The target is a bacterial NifU family protein, and the binder is a 126-residue nanobody. Every structure and binding outcome here is computed, not measured.

Target sequence: MDTIEKIKTIINLIKPYIIADGGDLQFVDYLDGIVYIRMLGTCAGCPMRRITFNNTIKANIMDQVDEVKDVVLLTD

Starting nanobody: QVQLQESGGGLVQAGGSLRLSCAASGGDSHFDYMAWFRQAPGKAREFAAGINYDGSYIDYEDSVKGRFTISRDNAKNTMYLQMNSLKPEDTAVYYCAAVSVEYYYDYPGFRLTVYWGKGTQVTVSS

In silico complex, binder last:
């Protein structure tokens, strides 16, 4: 699988855990080794949003897709 | 060692039906989430359907909604995909994916481990 396929695969496998917490997850783009993601739903303005992003979404993408340099949470 | 084995693929005429199975064996066979991905000739491997452990969360890719039904039997460690009203564009290798998560004590996150099957060919003739 190519890099974008790997990223989208991980996002689809994480979604059940985010939706169960009232959130949703959108792949936006992959550019220059950086994944851009938008987090939607329950904790959009919540202080826990960054912890959830860093400890679940970013951590699992970077752990499973070696060529990814960083994962960025897009704000509005 | 966790192993996933797909079965039930084959050749079917458009409008027909197939039922895919994915049997898990070896290691700790508890999976919090299982999914079907498919890869059509010359295309990326894409999500088709997914189901969590107790069936309370089920998701389908838009092009298969209403035609495909995912289910699982946890006593048999087996996931199923009932594919009805098959179309030529459903022609693909269908892959089983199984996911386990590890939650850490006093850590507000989790790590995924993803296991893949070898795939089973589905060919839909017009």
């Amino acid at each position: 699988m190519d890099t974008i396929e790997k990223i989208k695969t991980i996002i689809n496998l994480i979604k059940p855990y985010i939706i169960a917490d009232g959130g949703d997850l959108q792949f936006v783009d992959y550019l220059d080794g950086i994944v851009y993601i938008r987090m939607l739903g329950t904790c959009a303005g919540c202080p826990m949003r960054r912890i959830t992003f860093n400890n679940t979404i970013k951590a699992n993408i970077m752990d499973q897709v070696d060529e990814v340099k960083d994962v960025v949470l897009l704000t509005d | 060692q966790v192993q996933l084995q797909e079965s039930g693929g084959g050749l079917v005429q458009a409008g027909g039906s197939l039922r895919l199975s994915c049997a898990a064996s070896g290691g700790d066979s508890h999976f919090d989430y299982m999914a079907w991905f498919r890869q059509a000739p010359g295309k990326a491997r894409e999500f088709a359907a997914g189901i969590n452990y107790d069936g309370s969360y089920i998701d389908y890719e838009d092009s298969v909604k209403g035609r495909f039904t995912i289910s699982r039997d946890n006593a048999k460690n087996t996931m199923y995909l009932q594919m009805n009203s098959l179309k030529p564009e459903d022609t693909a290798v269908y892959y089983c994916a199984a996911v386990s998560v590890e939650y850490y004590y006093d850590y507000p996150g989790f790590r995924l481990t993803v296991y893949w099957g070898k795939g089973t060919q589905v060919t839909v003739s017009s």

Residues are numbered sequentially along each chain, not by an antibody scheme.

The nanobody sits against a largely helical face of the target. Its framework residues F37, F47 and W116 cover target T9, N12 and L13, while D32 and Y33 in CDR1 and Y57 in CDR2 meet the stretch from target L13 to I19. In CDR3, V99 and V114 touch target L13, V101 and F110 touch target Y17, and L112 rests on target I14. The backbones of F110 and L112 hydrogen-bond to target N60.

Each design changes a few nanobody residues in the best sequence so far, called the parent sequence, and is compared with it.

What do V99→E, Y107→L and F110→D do to the predicted strength of the complex?

Result: They weaken it greatly, leaving no reliable pose. Y107 only grazed the target, but V99 lay against target L13 and F110 against target Y17 and T56. Putting charges at these two greasy contacts is a plausible cause.

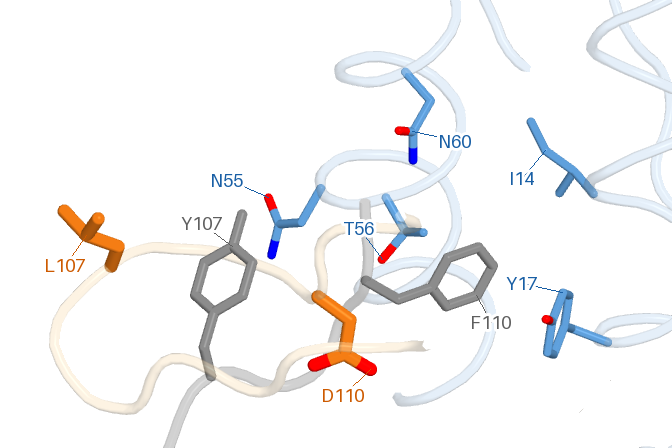
F110→D and Y107→L near target I14, Y17, T56 and N60, with old side chains gray, new ones orange and target residues blue. In every panel, a dashed line is a polar contact in that particular model; the discussion ignores those that don't recur across predictions.

In the model, do Y57→M, S100→K and R111→M tighten or loosen the complex?

Result: Neither, so the parent sequence stays. M111 settles against target A59, N60 and D63, where arginine made little contact. However, M57 keeps only target P16, losing I19, and nanobody D32 leaves target Y17. K100 finds no steady partner. The gains and losses may cancel.

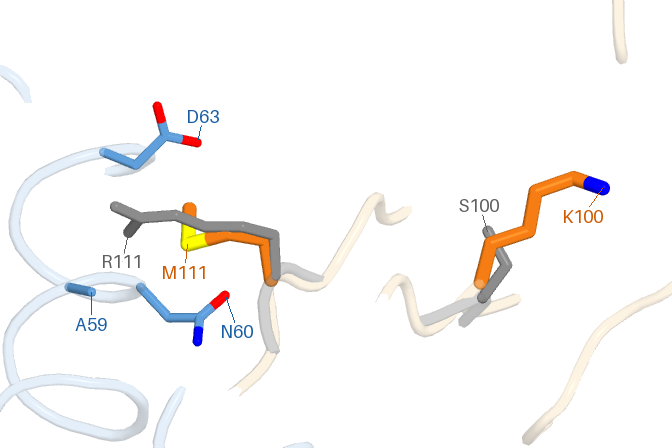
R111→M and S100→K, shown with target A59, N60 and D63.

Is the effect of Y33→R, G109→A and F110→L on predicted affinity positive, negative or null?

Result: Negative. L110 preserves the phenylalanine's contacts and adds a backbone hydrogen bond to target T56, and A109 meets target N55. But R33 loses target L13, and nanobody D32 loses target Y17. Arginine may cover that leucine less well than an aromatic ring does.

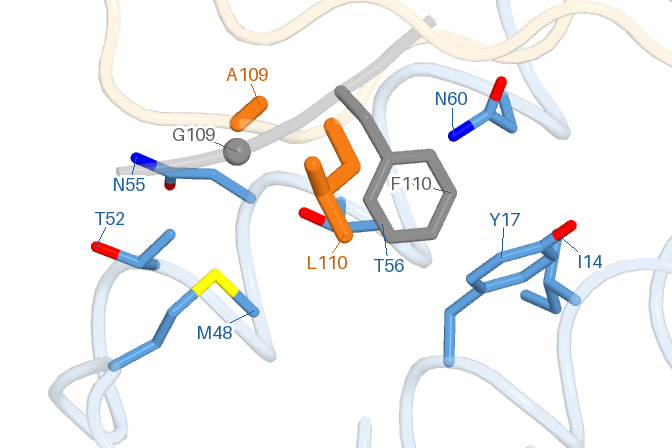
F110→L and G109→A near target Y17, N55, T56 and N60.

Do P108→G, F110→N and L112→Y raise predicted binding?

Result: They don't; they lower it sharply, and no convincing pose remains. P108 was peripheral, whereas F110 and L112 supplied both nonpolar packing and backbone hydrogen bonds. A small polar group at one and a bulky ring at the other could unseat this part of CDR3.

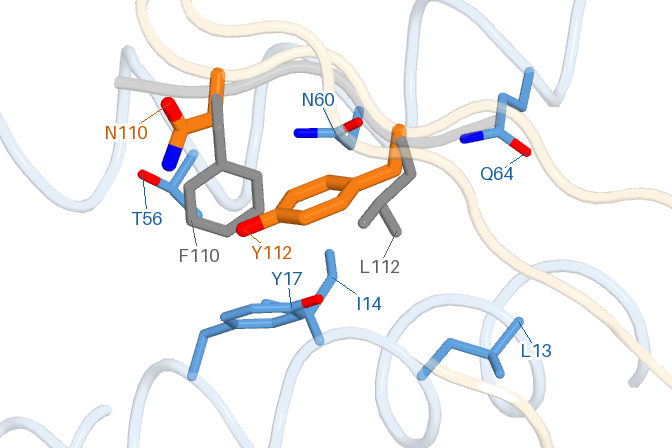
L112→Y and F110→N among target I14, Y17, T56 and N60.

How do Y33→W, V101→L and Y103→R affect the modelled strength of the complex?

Result: They weaken it greatly. W33 retains target P16 but loses L13. L101 still meets target Y17, and position 103 has no steady contact before or after. Nanobody P108 and F110 even gain target T52 and F53, respectively, so the contacts do not readily explain so large a drop.

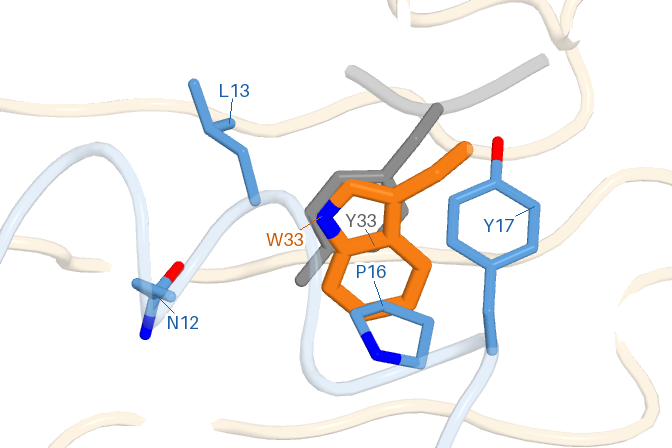
Y33→W beside target N12, L13, P16 and Y17.

Is the computed complex tighter or looser with R111→F and L112→Y?

Result: Much looser, with no dependable pose. R111 only brushed the target, while L112 fitted against target I14. This second loss involving tyrosine at 112 suggests that the space is too tight for it, though F111 may contribute.

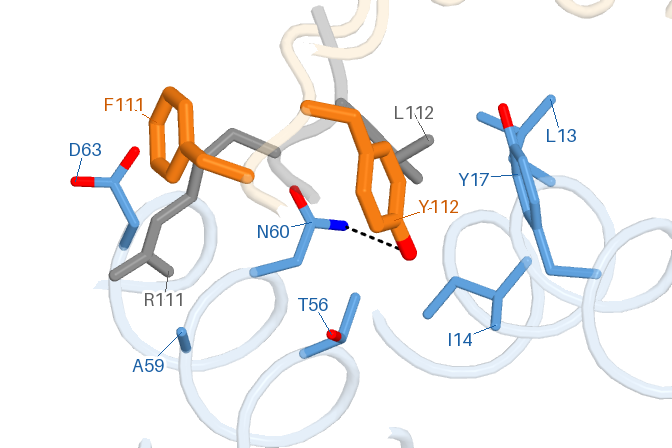
L112→Y and R111→F near target I14, A59, N60 and D63.

Do Y33→D and Y107→S have a positive, negative or null effect on expected affinity?

Result: Strongly negative. D33 hydrogen-bonds to target Y17 but gives up the tyrosine's packing on target L13 and P16, and nanobody D32 loses its contact with that same Y17. Position 107 skims target N55 either way. The new bond seems a poor trade for the lost nonpolar cover.

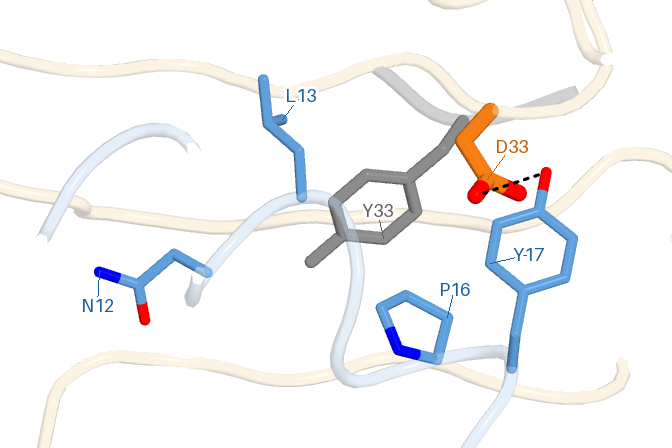
Y33→D beside target L13, P16 and Y17.

Does predicted binding rise with V99→P, Y103→L and L112→V?

Result: It doesn't; it falls. P99 still touches target L13, L103 has no steady contact, and V112 keeps target I14 and the backbone bonds to target N60 and Q64. The contacts leave the loss unexplained, though proline could strain the loop, or valine could fill its space less fully.

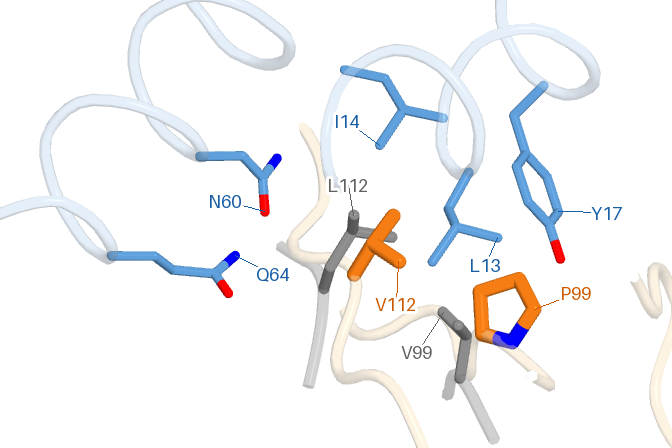
L112→V and V99→P near target L13, I14, N60 and Q64.

What happens to the predicted strength of the complex with Y33→R, P108→W and L112→N?

Result: It drops steeply, and the model cannot place the nanobody with confidence. Polar groups replace the side chains that covered target L13, P16 and I14, which probably matters, and a large ring replaces a proline at the edge of the interface.

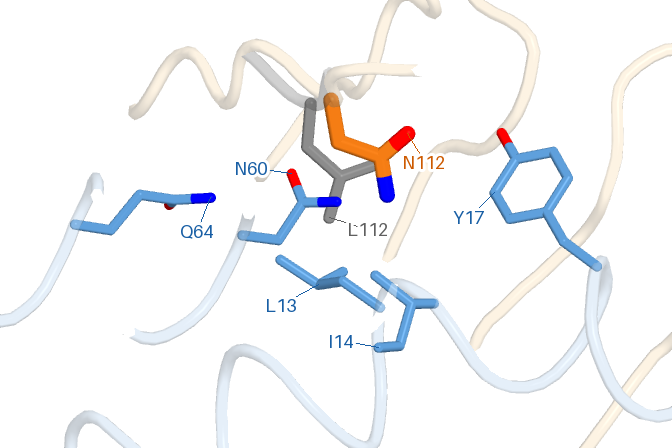
L112→N among target L13, I14, Y17, N60 and Q64.

In the model, do V99→D, R111→M and V114→I tighten or loosen the complex?

Result: They tighten it, and this design becomes the parent sequence. Position 99 trades target L13 for packing and a hydrogen bond with target Y17, whose hydroxyl is a natural partner for aspartate. I114 keeps target L13 covered with a larger side chain, and M111 again lies along target A59, N60 and D63. No single change can be given the credit.

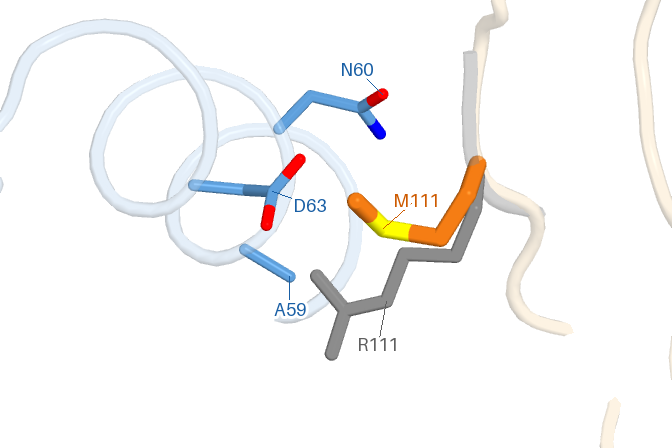
R111→M against target A59, N60 and D63.

Is the predicted effect of Y57→F, M111→T and L112→N on affinity positive, negative or null?

Result: Strongly negative, with no reliable pose. In the current parent sequence, L112 nestles among target L13, I14 and Y17, a greasy site that likely suits asparagine poorly. Threonine also shortens the reach of position 111, while F57 merely removes a hydroxyl from the ring on target P16.

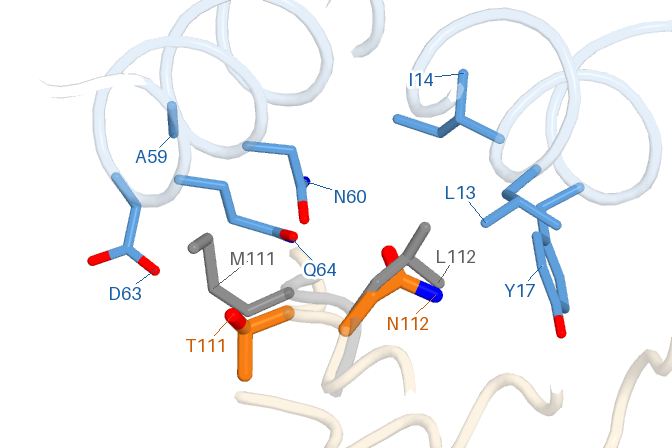
L112→N and M111→T laid onto the parent sequence's pose, near target L13, I14, Y17, A59, N60 and D63.

Do Y103→H, F110→W and L112→F raise binding in the model?

Result: They don't; they lower it greatly, and no clear pose emerges. Y103 had no steady contact, but F110 was tucked against target I14, Y17, I18 and T56, close to L112. Both replacements there are hydrophobic and larger, so crowding is a reasonable guess.

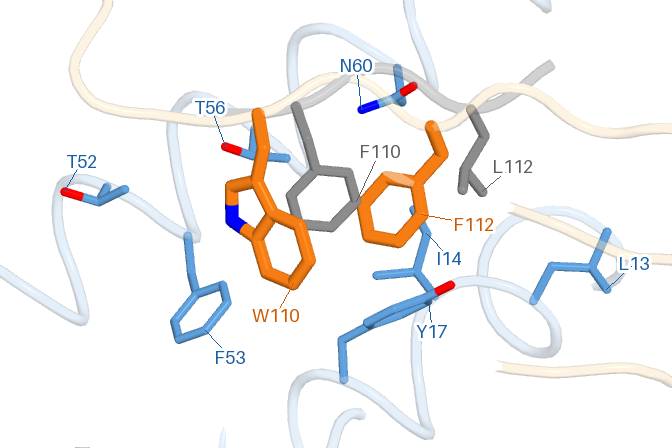
L112→F and F110→W among target L13, I14, Y17, T56 and N60.

What do Y57→M and P108→G do to the computed strength of the complex?

Result: They strengthen it, and both pass into the parent sequence. The flexible, nonpolar M57 reaches target A20 as well as P16, and nanobody F37 gains target N12. Position 108 only grazes target T52, before and after. Each change appeared earlier in a design that did not improve, so the accompanying residues seem to matter.

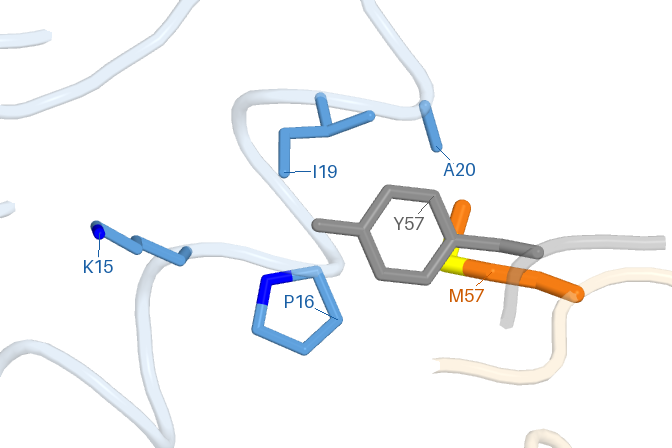
Y57→M beside target K15, P16, I19 and A20.

Do D32→E, D106→A and L112→F make the modelled complex tighter or looser?

Result: Far looser, without a trustworthy pose. E32 lengthens a side chain that touched target Y17, and D106 had no steady partner. The likeliest cause is again a ring in the space L112 fills, this time with F110 left intact.

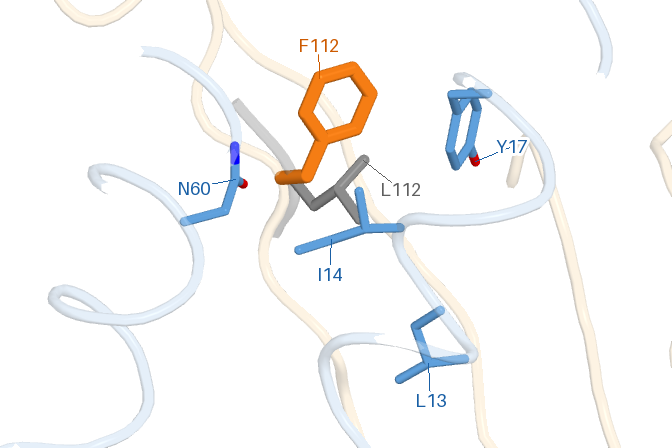
L112→F laid onto the parent sequence's pose, with target L13, I14, Y17 and N60.

Is the effect of M57→Y, F110→D and L112→Y on expected affinity positive, negative or null?

Result: Strongly negative, and the pose becomes uncertain. Position 57 returns to a residue that was tolerated before. That points to the CDR3 pair, which would bring a charge and extra bulk against target I14 and Y17.

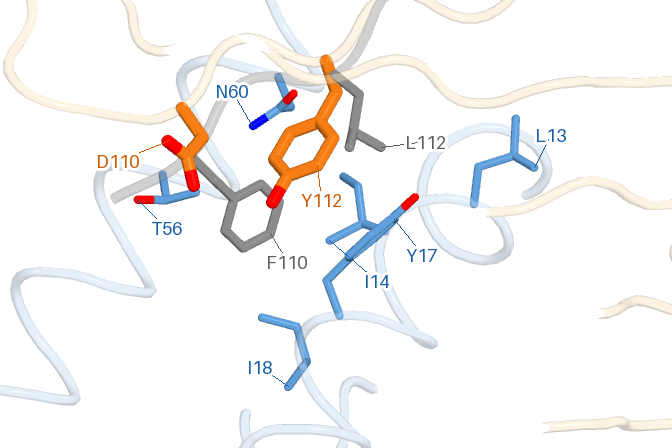
F110→D and L112→Y laid onto the parent sequence's pose, near target I14, Y17, I18 and N60.

Do S100→K, Y103→R and Y105→G raise predicted binding?

Result: They do, and all three are kept. Position 103 only brushes target Y17, as either tyrosine or arginine, and positions 100 and 105 have no steady contact before or after. Direct contacts do not explain the gain. Added positive charge or a more flexible loop might.

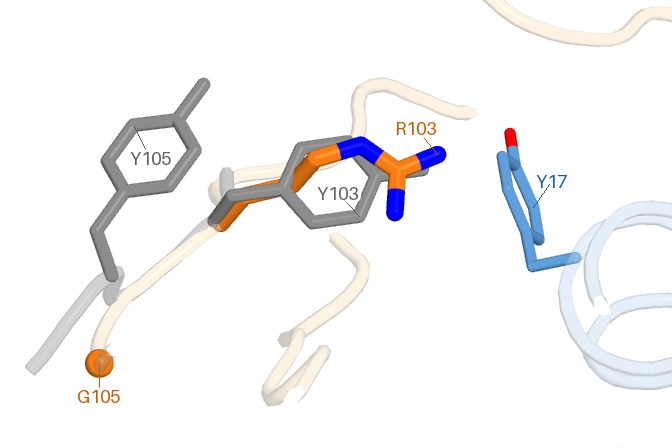
Y103→R and Y105→G, shown with target Y17.

This last design is the best overall and is predicted to bind far better than the start. It carries Y57→M, V99→D, S100→K, Y103→R, Y105→G, P108→G, R111→M and V114→I. Its interface is modelled with confidence, and the unchanged nanobody Y107 now lies against target C46, M48, R49 and T52.

Final nanobody: QVQLQESGGGLVQAGGSLRLSCAASGGDSHFDYMAWFRQAPGKAREFAAGINYDGSMIDYEDSVKGRFTISRDNAKNTMYLQMNSLKPEDTAVYYCAADKVERYGDYGGFMLTIYWGKGTQVTVSS

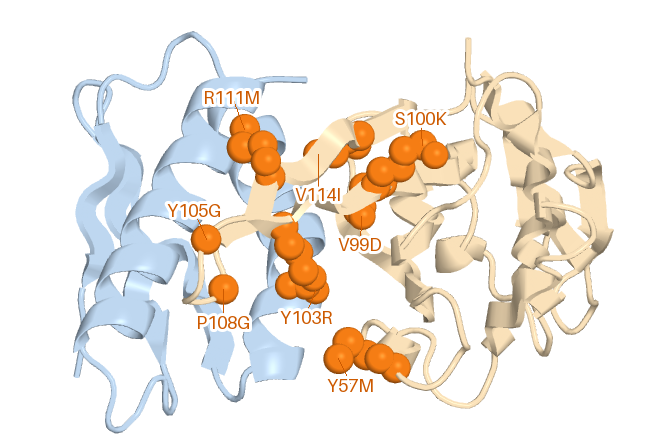
The final complex, with the target pale blue, the nanobody pale orange and the side chains that differ from the start as orange spheres.

The predictions favor a binder that covers the target's L13, I14, P16 and Y17 with well-fitted, mostly nonpolar side chains and hydrogen-bonds to target N60 through its backbone. On this nanobody, that means phenylalanine at 110, leucine at 112 and tyrosine at 33. Every design that replaced one of them fared worse, although always with other changes alongside.

Around that core, the favored combination has aspartate at 99 to bond with target Y17, isoleucine at 114 over target L13, methionine at 111 along target A59, N60 and D63, and methionine at 57 over target P16, I19 and A20. Positions 100, 103, 105 and 108 make little contact and appear to leave room for charge or flexibility. The predictions argue against polar or larger residues at 110, against rings or polar groups at 112, and against giving up the packing of Y33 on target L13.